# Fitting a minibinder to the loops of a Bacillus 3D domain

A site made mostly of glycine-rich loops poses an awkward chemical problem. Much of what it offers is polar backbone, interspersed here with a tyrosine, leucines and positively charged side chains. A binder has to cover the nonpolar surfaces while compensating the polar groups for any water it displaces.

The target is a 3D domain-containing protein from the Bacillus cereus group: MTVEATAYTNHPSENGGTYGGRVLTKTGYDITNTIYYNGMKIIAVDPSVIPLNSIVEIEGYGKAIALDTGGAIKGNRIDYLVGSDEEANNFGRRNVNIKIIGK

The starting design is an 87-residue minibinder: SLILRVKGYRVTPIPGFDAAKGEYAFNVYDPDNDDYLLVYIKRNKDGTLDVQLGDKKINKTIKNAEELADAFRELGYEDVEVEMEFQ

The two are predicted to dock like this:
């Protein structure tokens, strides 16, 4: 399937603040000091399209896990978790092909 | 440690919070909607609880489980029963 992709960071302001000083994804995974889950990239999704905890293969970007959501992330849209504002700006907005490969 | 129960929800502790400092966090999972409601609790020296929940839309100091249930109701969860057991 093809989705529109943007990027976000683990900065508290992009995640609605913190829980006790920690930045947590929608599924409760702590991203305060990492942007990876077991070596996989983390994405925000629309759960009605890509179920939470799904593992996807993203053409040109490797494997990712759907651990998060966002108010603007609806339909065939994802948000990539990256390590800096500069990386997010360089990523921009693009279409990518994805395949759900597990959970 | 703290045991949190929310009737009709699956409650799982989130690792990495320090109970010795009075800090706790939980996934409160709604299986009917595949939705997560995260709850952070900080126990204060005076016995009150600082609570964050609902994508941090609720930030309150509360006294007991009934007031936590009230906080869930503010988010639209109408038939909520909450128990807390500190061990």
């Amino acid at each position: 399937m093809t989705v529109e992709a943007t990027a976000y960071t683990n900065h508290p302001s992009e995640n609605g603040g913190t829980y006790g000083g920690r930045v947590l994804t929608k599924t409760g995974y702590d991203i305060t000091n990492t942007i990876y889950y077991n070596g996989m990239k983390i994405i925000a999704v629309d759960p009605s399209v890509i179920p939470l905890n799904s593992i996807v293969e993203i053409e040109g970007y490797g494997k990712a896990i759907a651990l998060d959501t966002g108010g603007a992330i609806k339909g065939n849209r994802i948000d990539y978790l990256v390590g800096s504002d500069e990386e997010a700006n360089n990523f921009g907005r693009r279409n990518v092909n994805i395949k759900i490969i597990g959970k | 440690s703290l045991i949190l129960r929310v009737k009709g929800y699956r409650v799982t502790p989130i690792p990495g919070f320090d109970a010795a400092k009075g800090e706790y966090a939980f996934n409160v999972y709604d299986p009917d909607n595949d939705d997560y409601l995260l709850v952070y609790i900080k126990r204060n020296k005076d016995g009150t609880l600082d609570v964050q929940l609902g994508d941090k839309k609720i930030n309150k100091t509360i006294k007991n489980a009934e007031e936590l249930a009230d906080a869930f109701r503010e988010l639209g969860y109408e038939d909520v029963e909450v128990e807390m057991e500190f061990q």

All structures and outcomes here are computed, and none has been confirmed by experiment. Each mutant is made from the best design so far, called the reference, and is compared with it. Replacements are always in the binder.

## Strand 4 and the flanking loops

The first mutant changes tyrosine 36 to lysine on strand 4 and lysine 56 to leucine in a loop, and is predicted to be severely damaging. In the reference, binder Tyr36 lies against target Lys26, Thr27 and Leu52, hydrogen-bonds to target Asn53, and bonds through its backbone to target Lys26. Binder Lys56 runs along target Gly16 to Tyr19 and hydrogen-bonds to the backbone of target Asn15. The mutant has no reliable placement on the target. Trading an aromatic ring for a positive charge beside a target lysine is a plausible cause, but the two replacements cannot be separated.

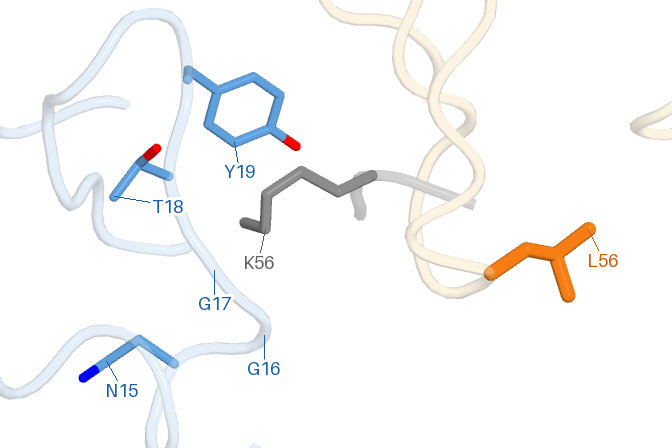
Lysine 56 to leucine, overlaid on the earlier pose beside target Asn15 to Tyr19, with the old side chain gray, the new one orange and target residues blue. Throughout, dashed lines are the polar contacts of just the one model drawn; the text goes by what most predictions agree on, which may be fewer bonds.

Changing loop residue phenylalanine 17 to methionine, together with tyrosine 40 to glutamate on strand 4, is strongly disfavored by the calculation. Binder Phe17 normally rests against target Arg22, while binder Tyr40 covers target Tyr19 and Gly20. Flat rings suit both an arginine's guanidinium group and the exposed backbone of a glycine. With both rings gone, no convincing complex emerges, and either loss could be responsible.

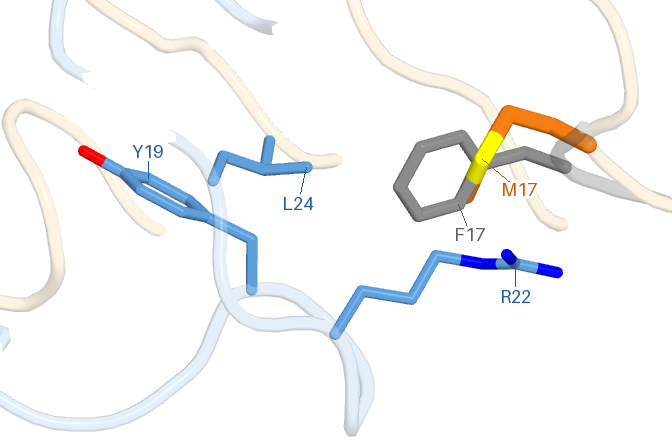
Phenylalanine 17 to methionine, overlaid on the earlier pose near target Tyr19, Arg22 and Leu24.

The mutant combining phenylalanine 17 to tyrosine with leucine 38 to asparagine underperforms badly in silico. Binder Leu38, on strand 4, sits among target Tyr19, Leu24 and Gly28. Both replacements add polar groups that would need partners if buried. However, the mutant's position is too uncertain to show whether they find any, or which replacement is at fault.

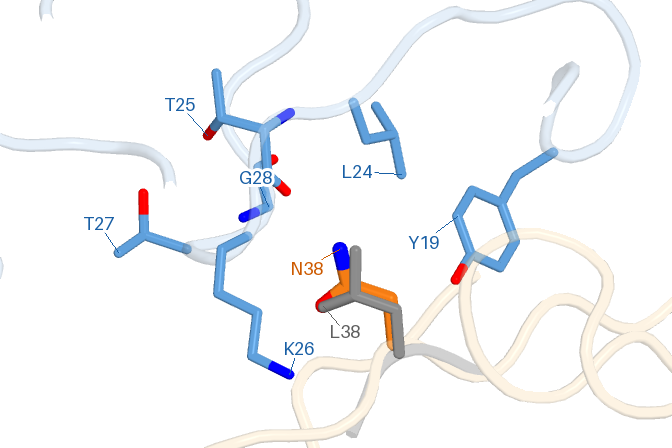
Leucine 38 to asparagine, overlaid on the earlier pose with target Tyr19 and Leu24 to Gly28.

On its own, phenylalanine 17 to asparagine is predicted to be highly deleterious. The new amide hydrogen-bonds to target Arg22, where the ring used to lie against it. Elsewhere, binder Leu38 loses touch with target Gly28, and binder Asp55 loses its salt bridge to target Lys26. A hydrogen bond that competes with water seems a poor substitute for the ring's broad contact. The starting design remains the reference.

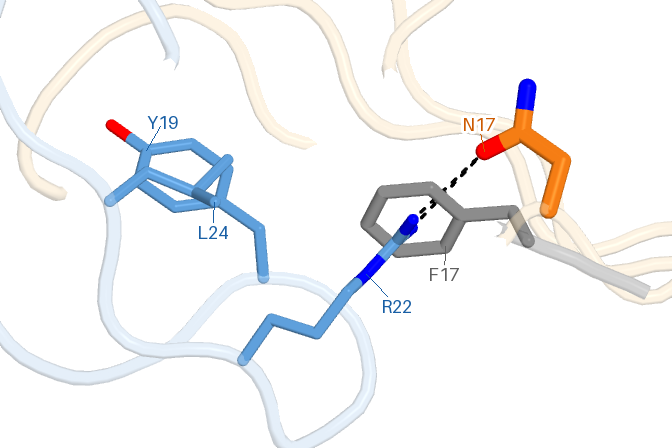
Phenylalanine 17 to asparagine, with target Tyr19, Arg22 and Leu24.

## In and around the strands facing target Tyr19

Valine 51 to isoleucine on strand 5, paired with asparagine 59 to glutamine on strand 6, is predicted to be beneficial. Neither position makes steady contact with the target before or after. Between them in sequence, binder Asp55 gives up its salt bridge to target Lys26 and gains a hydrogen bond to target Tyr19. The replacements may adjust how the intervening loop sits, though the contacts do not show how or which one matters. Both are carried forward in the new reference.

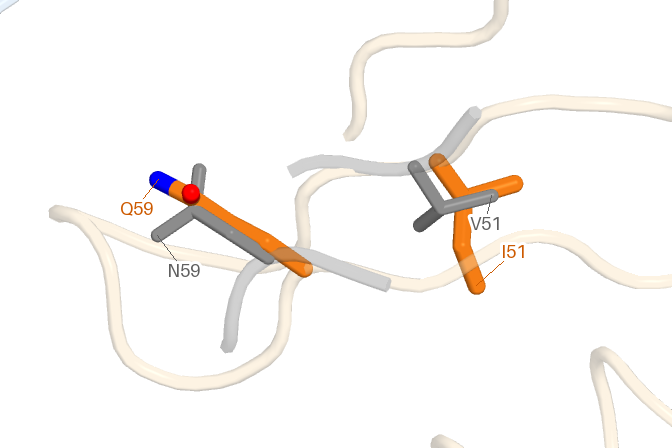
Valine 51 to isoleucine and asparagine 59 to glutamine, with no target residue close enough to draw.

Next come leucine 38 to lysine and, in that loop, aspartate 55 to glutamate, a pair that the calculation disfavors. Binder Lys38 still meets target Tyr19 and Leu24, and exchanges contact with target Gly28 for a hydrogen bond to the backbone of target Thr25. Binder Glu55 touches target Gly16 and Tyr19 and keeps its backbone bond to the latter, but lacks the aspartate's additional hydrogen bond. The cost could come from that loss or from partly burying the lysine's charge.

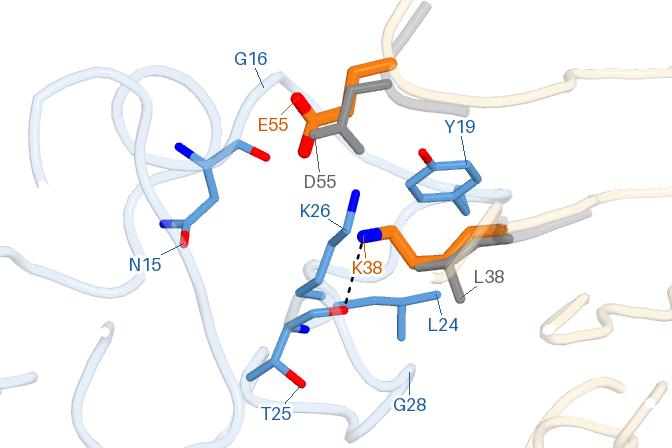
Leucine 38 to lysine and aspartate 55 to glutamate, with target residues including Gly16, Tyr19, Leu24 and Thr25.

Leucine 38 to glutamate alone is predicted to be very harmful. Where the leucine fitted against target Tyr19, Leu24 and Gly28, there is now no dependable model of the interface. A carboxylate is costly to strip of water and cannot donate a hydrogen bond to a backbone carbonyl, which may explain the result.

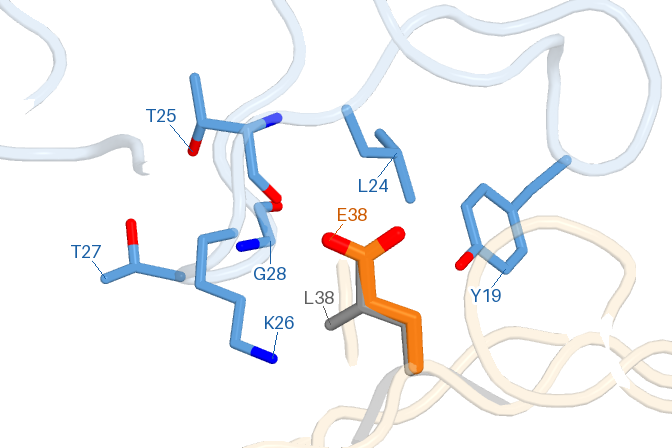
Leucine 38 to glutamate, overlaid on the earlier pose with target Tyr19 and Leu24 to Gly28.

Changing glycine 54 to leucine, in the loop after strand 5, gives a mutant that greatly underperforms in silico. The glycine's backbone hydrogen-bonds to target Tyr19, whereas the leucine only grazes target Tyr19 and Lys26. Binder Asp55 also loses a hydrogen bond to that tyrosine, and a new contact between binder Lys56 and target Gly17 does not compensate. Glycine probably permits a turn geometry or close approach that leucine cannot.

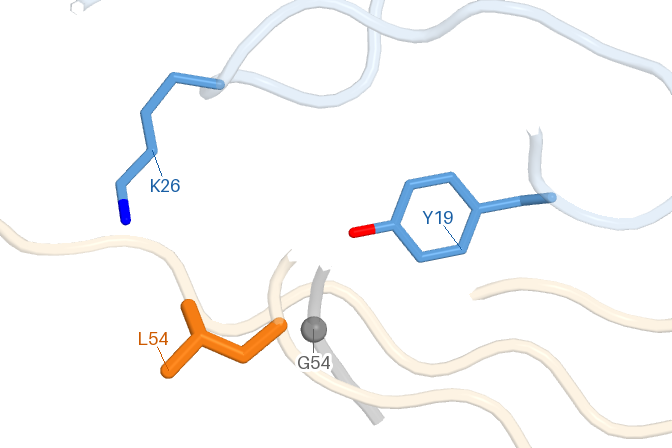
Glycine 54 to leucine, with target Tyr19 and Lys26.

Leucine 38 to asparagine, this time by itself, is predicted to be highly advantageous. Binder Asn38 stays against target Tyr19 and Leu24 and adds a hydrogen bond to the backbone of target Thr25. It no longer reaches target Gly28, but binder Ile14 now contacts both that glycine and target Leu24. Binder Asn27 shifts its hydrogen bond from the backbone of target Thr27 to that of Lys26.

A compact, neutral amide appears to satisfy the target backbone without the burial cost of lysine or glutamate. The earlier failure of this replacement alongside phenylalanine 17 to tyrosine now casts suspicion on the tyrosine, although binder positions 51 and 59 also differed then. Asn38 joins Ile51 and Gln59 in the reference.

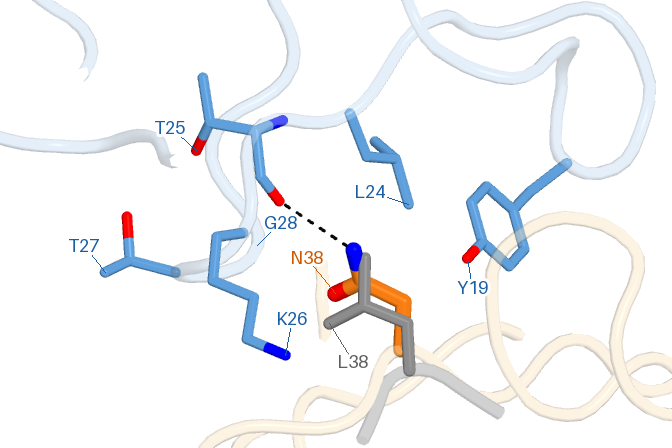
Leucine 38 to asparagine, with target Tyr19 and Leu24 to Gly28.

## The loop facing target Arg22 and the scaffold around it

Isoleucine 14 to leucine in this loop, with aspartate 35 to leucine on strand 4, is heavily disfavored by the calculation. The first reshapes the side chain that meets target Leu24 and Gly28, and the second removes a salt bridge to target Lys26. The binder can no longer be placed with any certainty. Altered branching, loss of the lysine's polar partner, or both could account for that.

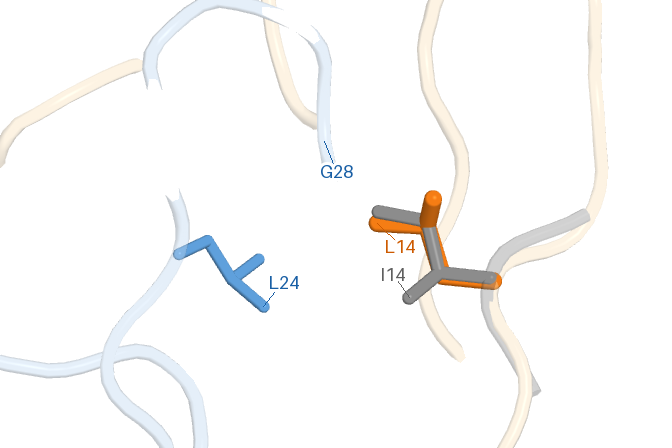
Isoleucine 14 to leucine, overlaid on the earlier pose beside target Leu24 and Gly28.

Phenylalanine 17 to glutamate is predicted to be deleterious. Despite their opposite charges, the glutamate makes only marginal contact with target Arg22, the ring's former partner. The backbone hydrogen bond to that arginine also moves from binder Gly16 to Pro15. As with asparagine here, the result suggests that a broad nonpolar face serves this position better than a polar group.

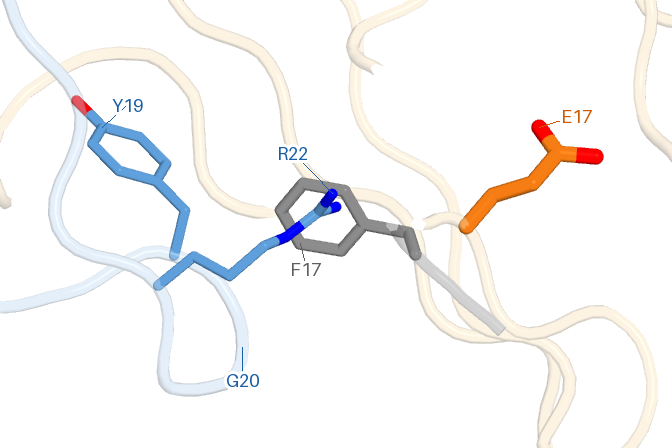
Phenylalanine 17 to glutamate, with target Tyr19, Gly20 and Arg22.

On strand 2, arginine 10 to isoleucine is predicted to be neutral. Neither side chain engages the target consistently, which fits the lack of response to such a large chemical change. The reference keeps its arginine.

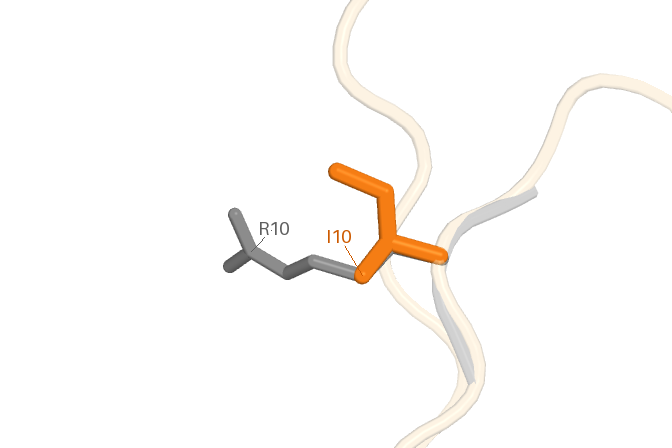
Arginine 10 to isoleucine, with no target residue near enough to draw.

A mutant with phenylalanine 17 to tyrosine and, in helix 1, phenylalanine 72 to methionine underperforms by a wide margin in silico. It yields no trustworthy complex, so the fate of the contact with target Arg22 is unknown. Binder Phe72 has no steady target contact, though replacing it could disturb the fold. Both mutants carrying binder Tyr17 fare very poorly, hinting that the added hydroxyl is unwelcome, but neither isolates it.

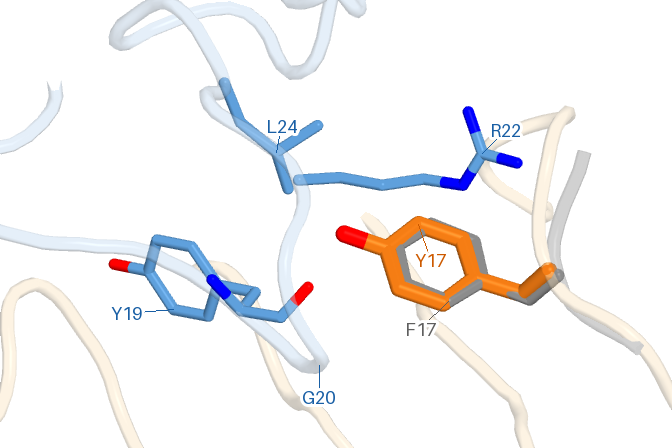
Phenylalanine 17 to tyrosine, overlaid on the earlier pose with target Tyr19, Gly20, Arg22 and Leu24.

## Contacts around target Tyr19 and Lys26

Glutamate 23 to aspartate on strand 3, combined with aspartate 55 to tyrosine, is predicted to be tolerated, with no real gain. The shorter acid loses only a glancing contact with target Gly20. Binder Tyr55 spreads along target Asn15 to Tyr19, keeps its backbone bond to target Tyr19 and hydrogen-bonds to the backbone of target Leu24. Meanwhile, target Tyr19 loses its bonds to the binder's Asp55 side chain and Gly54 backbone. Gains and losses may cancel, and neither replacement is kept.

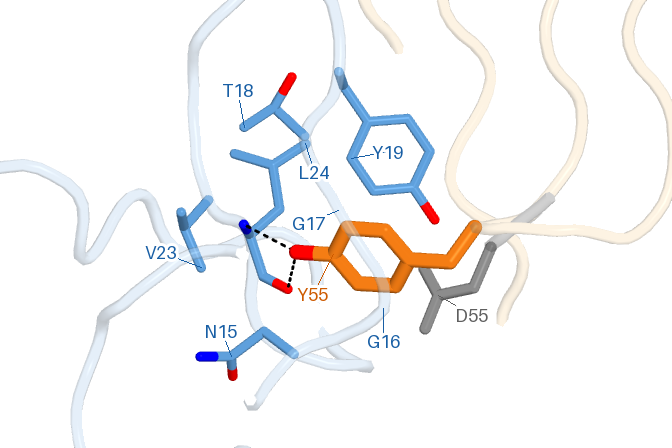
Aspartate 55 to tyrosine, with target Asn15 to Tyr19, Val23 and Leu24.

Tyrosine 36 to leucine together with glycine 54 to leucine is predicted to be very damaging, and leaves the binding arrangement unresolved. A leucine side chain cannot reproduce the tyrosine's hydrogen bond to target Asn53, and offers a different shape to target Lys26, Thr27 and Leu52. However, replacing the glycine that bonds to target Tyr19 is already very costly alone, so this mutant says little about binder position 36 itself.

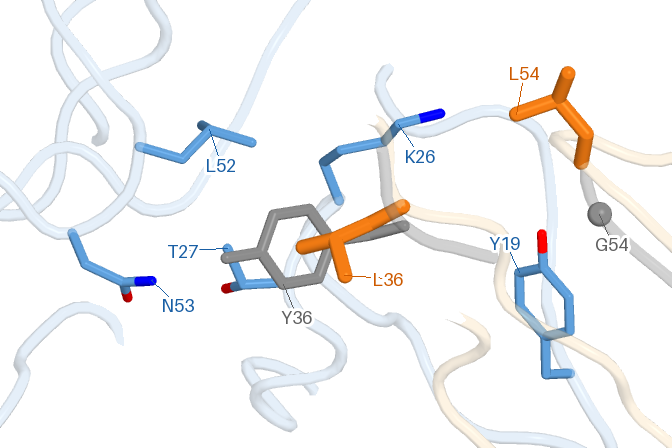
Tyrosine 36 to leucine and glycine 54 to leucine, with target Tyr19, Lys26, Thr27, Leu52 and Asn53.

Asparagine 27 to tyrosine on strand 3, plus asparagine 38 to phenylalanine, is sharply disfavored by the calculation. In the reference, binder Asn27 lies against target Thr27 and Gly28 and bonds to the backbone of target Lys26, while binder Asn38 bonds to that of Thr25. No credible placement is found for the mutant. Large rings probably crowd this stretch as well as removing the amides, though their separate effects are unknown.

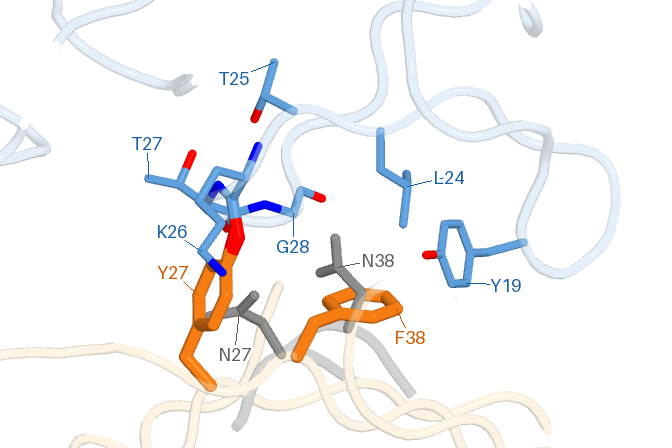
Asparagine 27 to tyrosine and asparagine 38 to phenylalanine, with target Tyr19 and Leu24 to Gly28.

Aspartate 55 to asparagine is predicted to be harmless but no improvement. The amide preserves the contact with target Gly16 and the hydrogen bonding to target Tyr19, lies against that tyrosine, and adds a bond to the backbone of target Asn15. Binder Gly54 loses its bond to target Tyr19. The negative charge thus seems dispensable here, though the reference retains the aspartate.

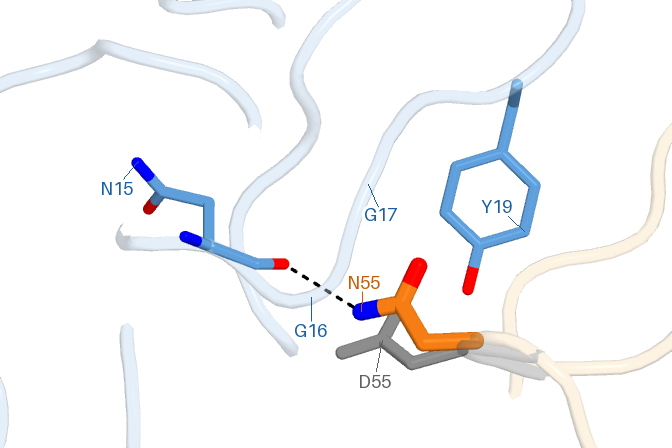
Aspartate 55 to asparagine, with target Asn15, Gly16, Gly17 and Tyr19.

With aspartate 35 to tyrosine, the binder performs about as well as the reference in silico. The salt bridge to target Lys26 gives way to a hydrogen bond and close contact with the same lysine. Either way of engaging it appears adequate, and the replacement is not carried forward.

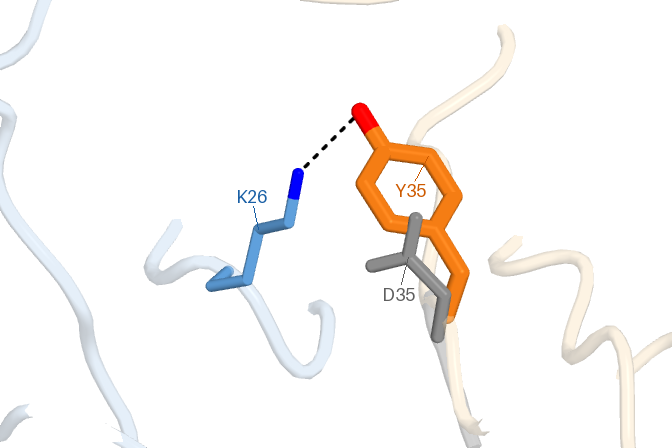
Aspartate 35 to tyrosine, with target Lys26.

## The interface as a whole

The best design carries leucine 38 to asparagine, valine 51 to isoleucine and asparagine 59 to glutamine. It far outperforms the starting design in silico, and its interface is predicted with confidence.

Its sequence is: SLILRVKGYRVTPIPGFDAAKGEYAFNVYDPDNDDYLNVYIKRNKDGTLDIQLGDKKIQKTIKNAEELADAFRELGYEDVEVEMEFQ

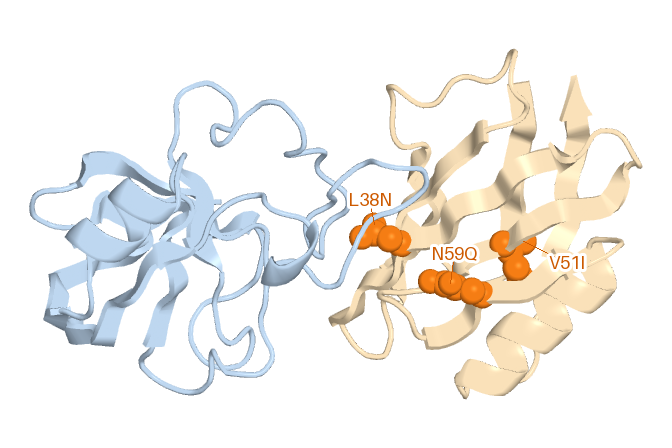
The whole final complex, with the target pale blue, the binder pale orange and side chains that differ from the start as orange spheres.

The predictions favor a binder that meets the target backbone at Thr25 and Lys26 with small, neutral amides. Asparagine at binder position 38 has the clearest support, with Asn27 bonding alongside it and Ile14 covering target Leu24 and Gly28. Around this center, the favored design places Phe17 against target Arg22, Tyr36 across target Lys26, Thr27 and Leu52, and Tyr40 and Gln52 against target Tyr19. Of these surrounding binder residues, only Phe17 is tested in isolation.

The calculation also favors glycine at binder position 54 and, as a pair, Ile51 and Gln59 away from the contact surface. There is more freedom at binder position 35, where aspartate or tyrosine can engage target Lys26, and at position 55, which accepts aspartate, asparagine and apparently tyrosine. The predictions argue against charge at binder position 38, polar substitutes for the ring at 17, a bulky side chain at 54, and large rings at 27 and 38 together.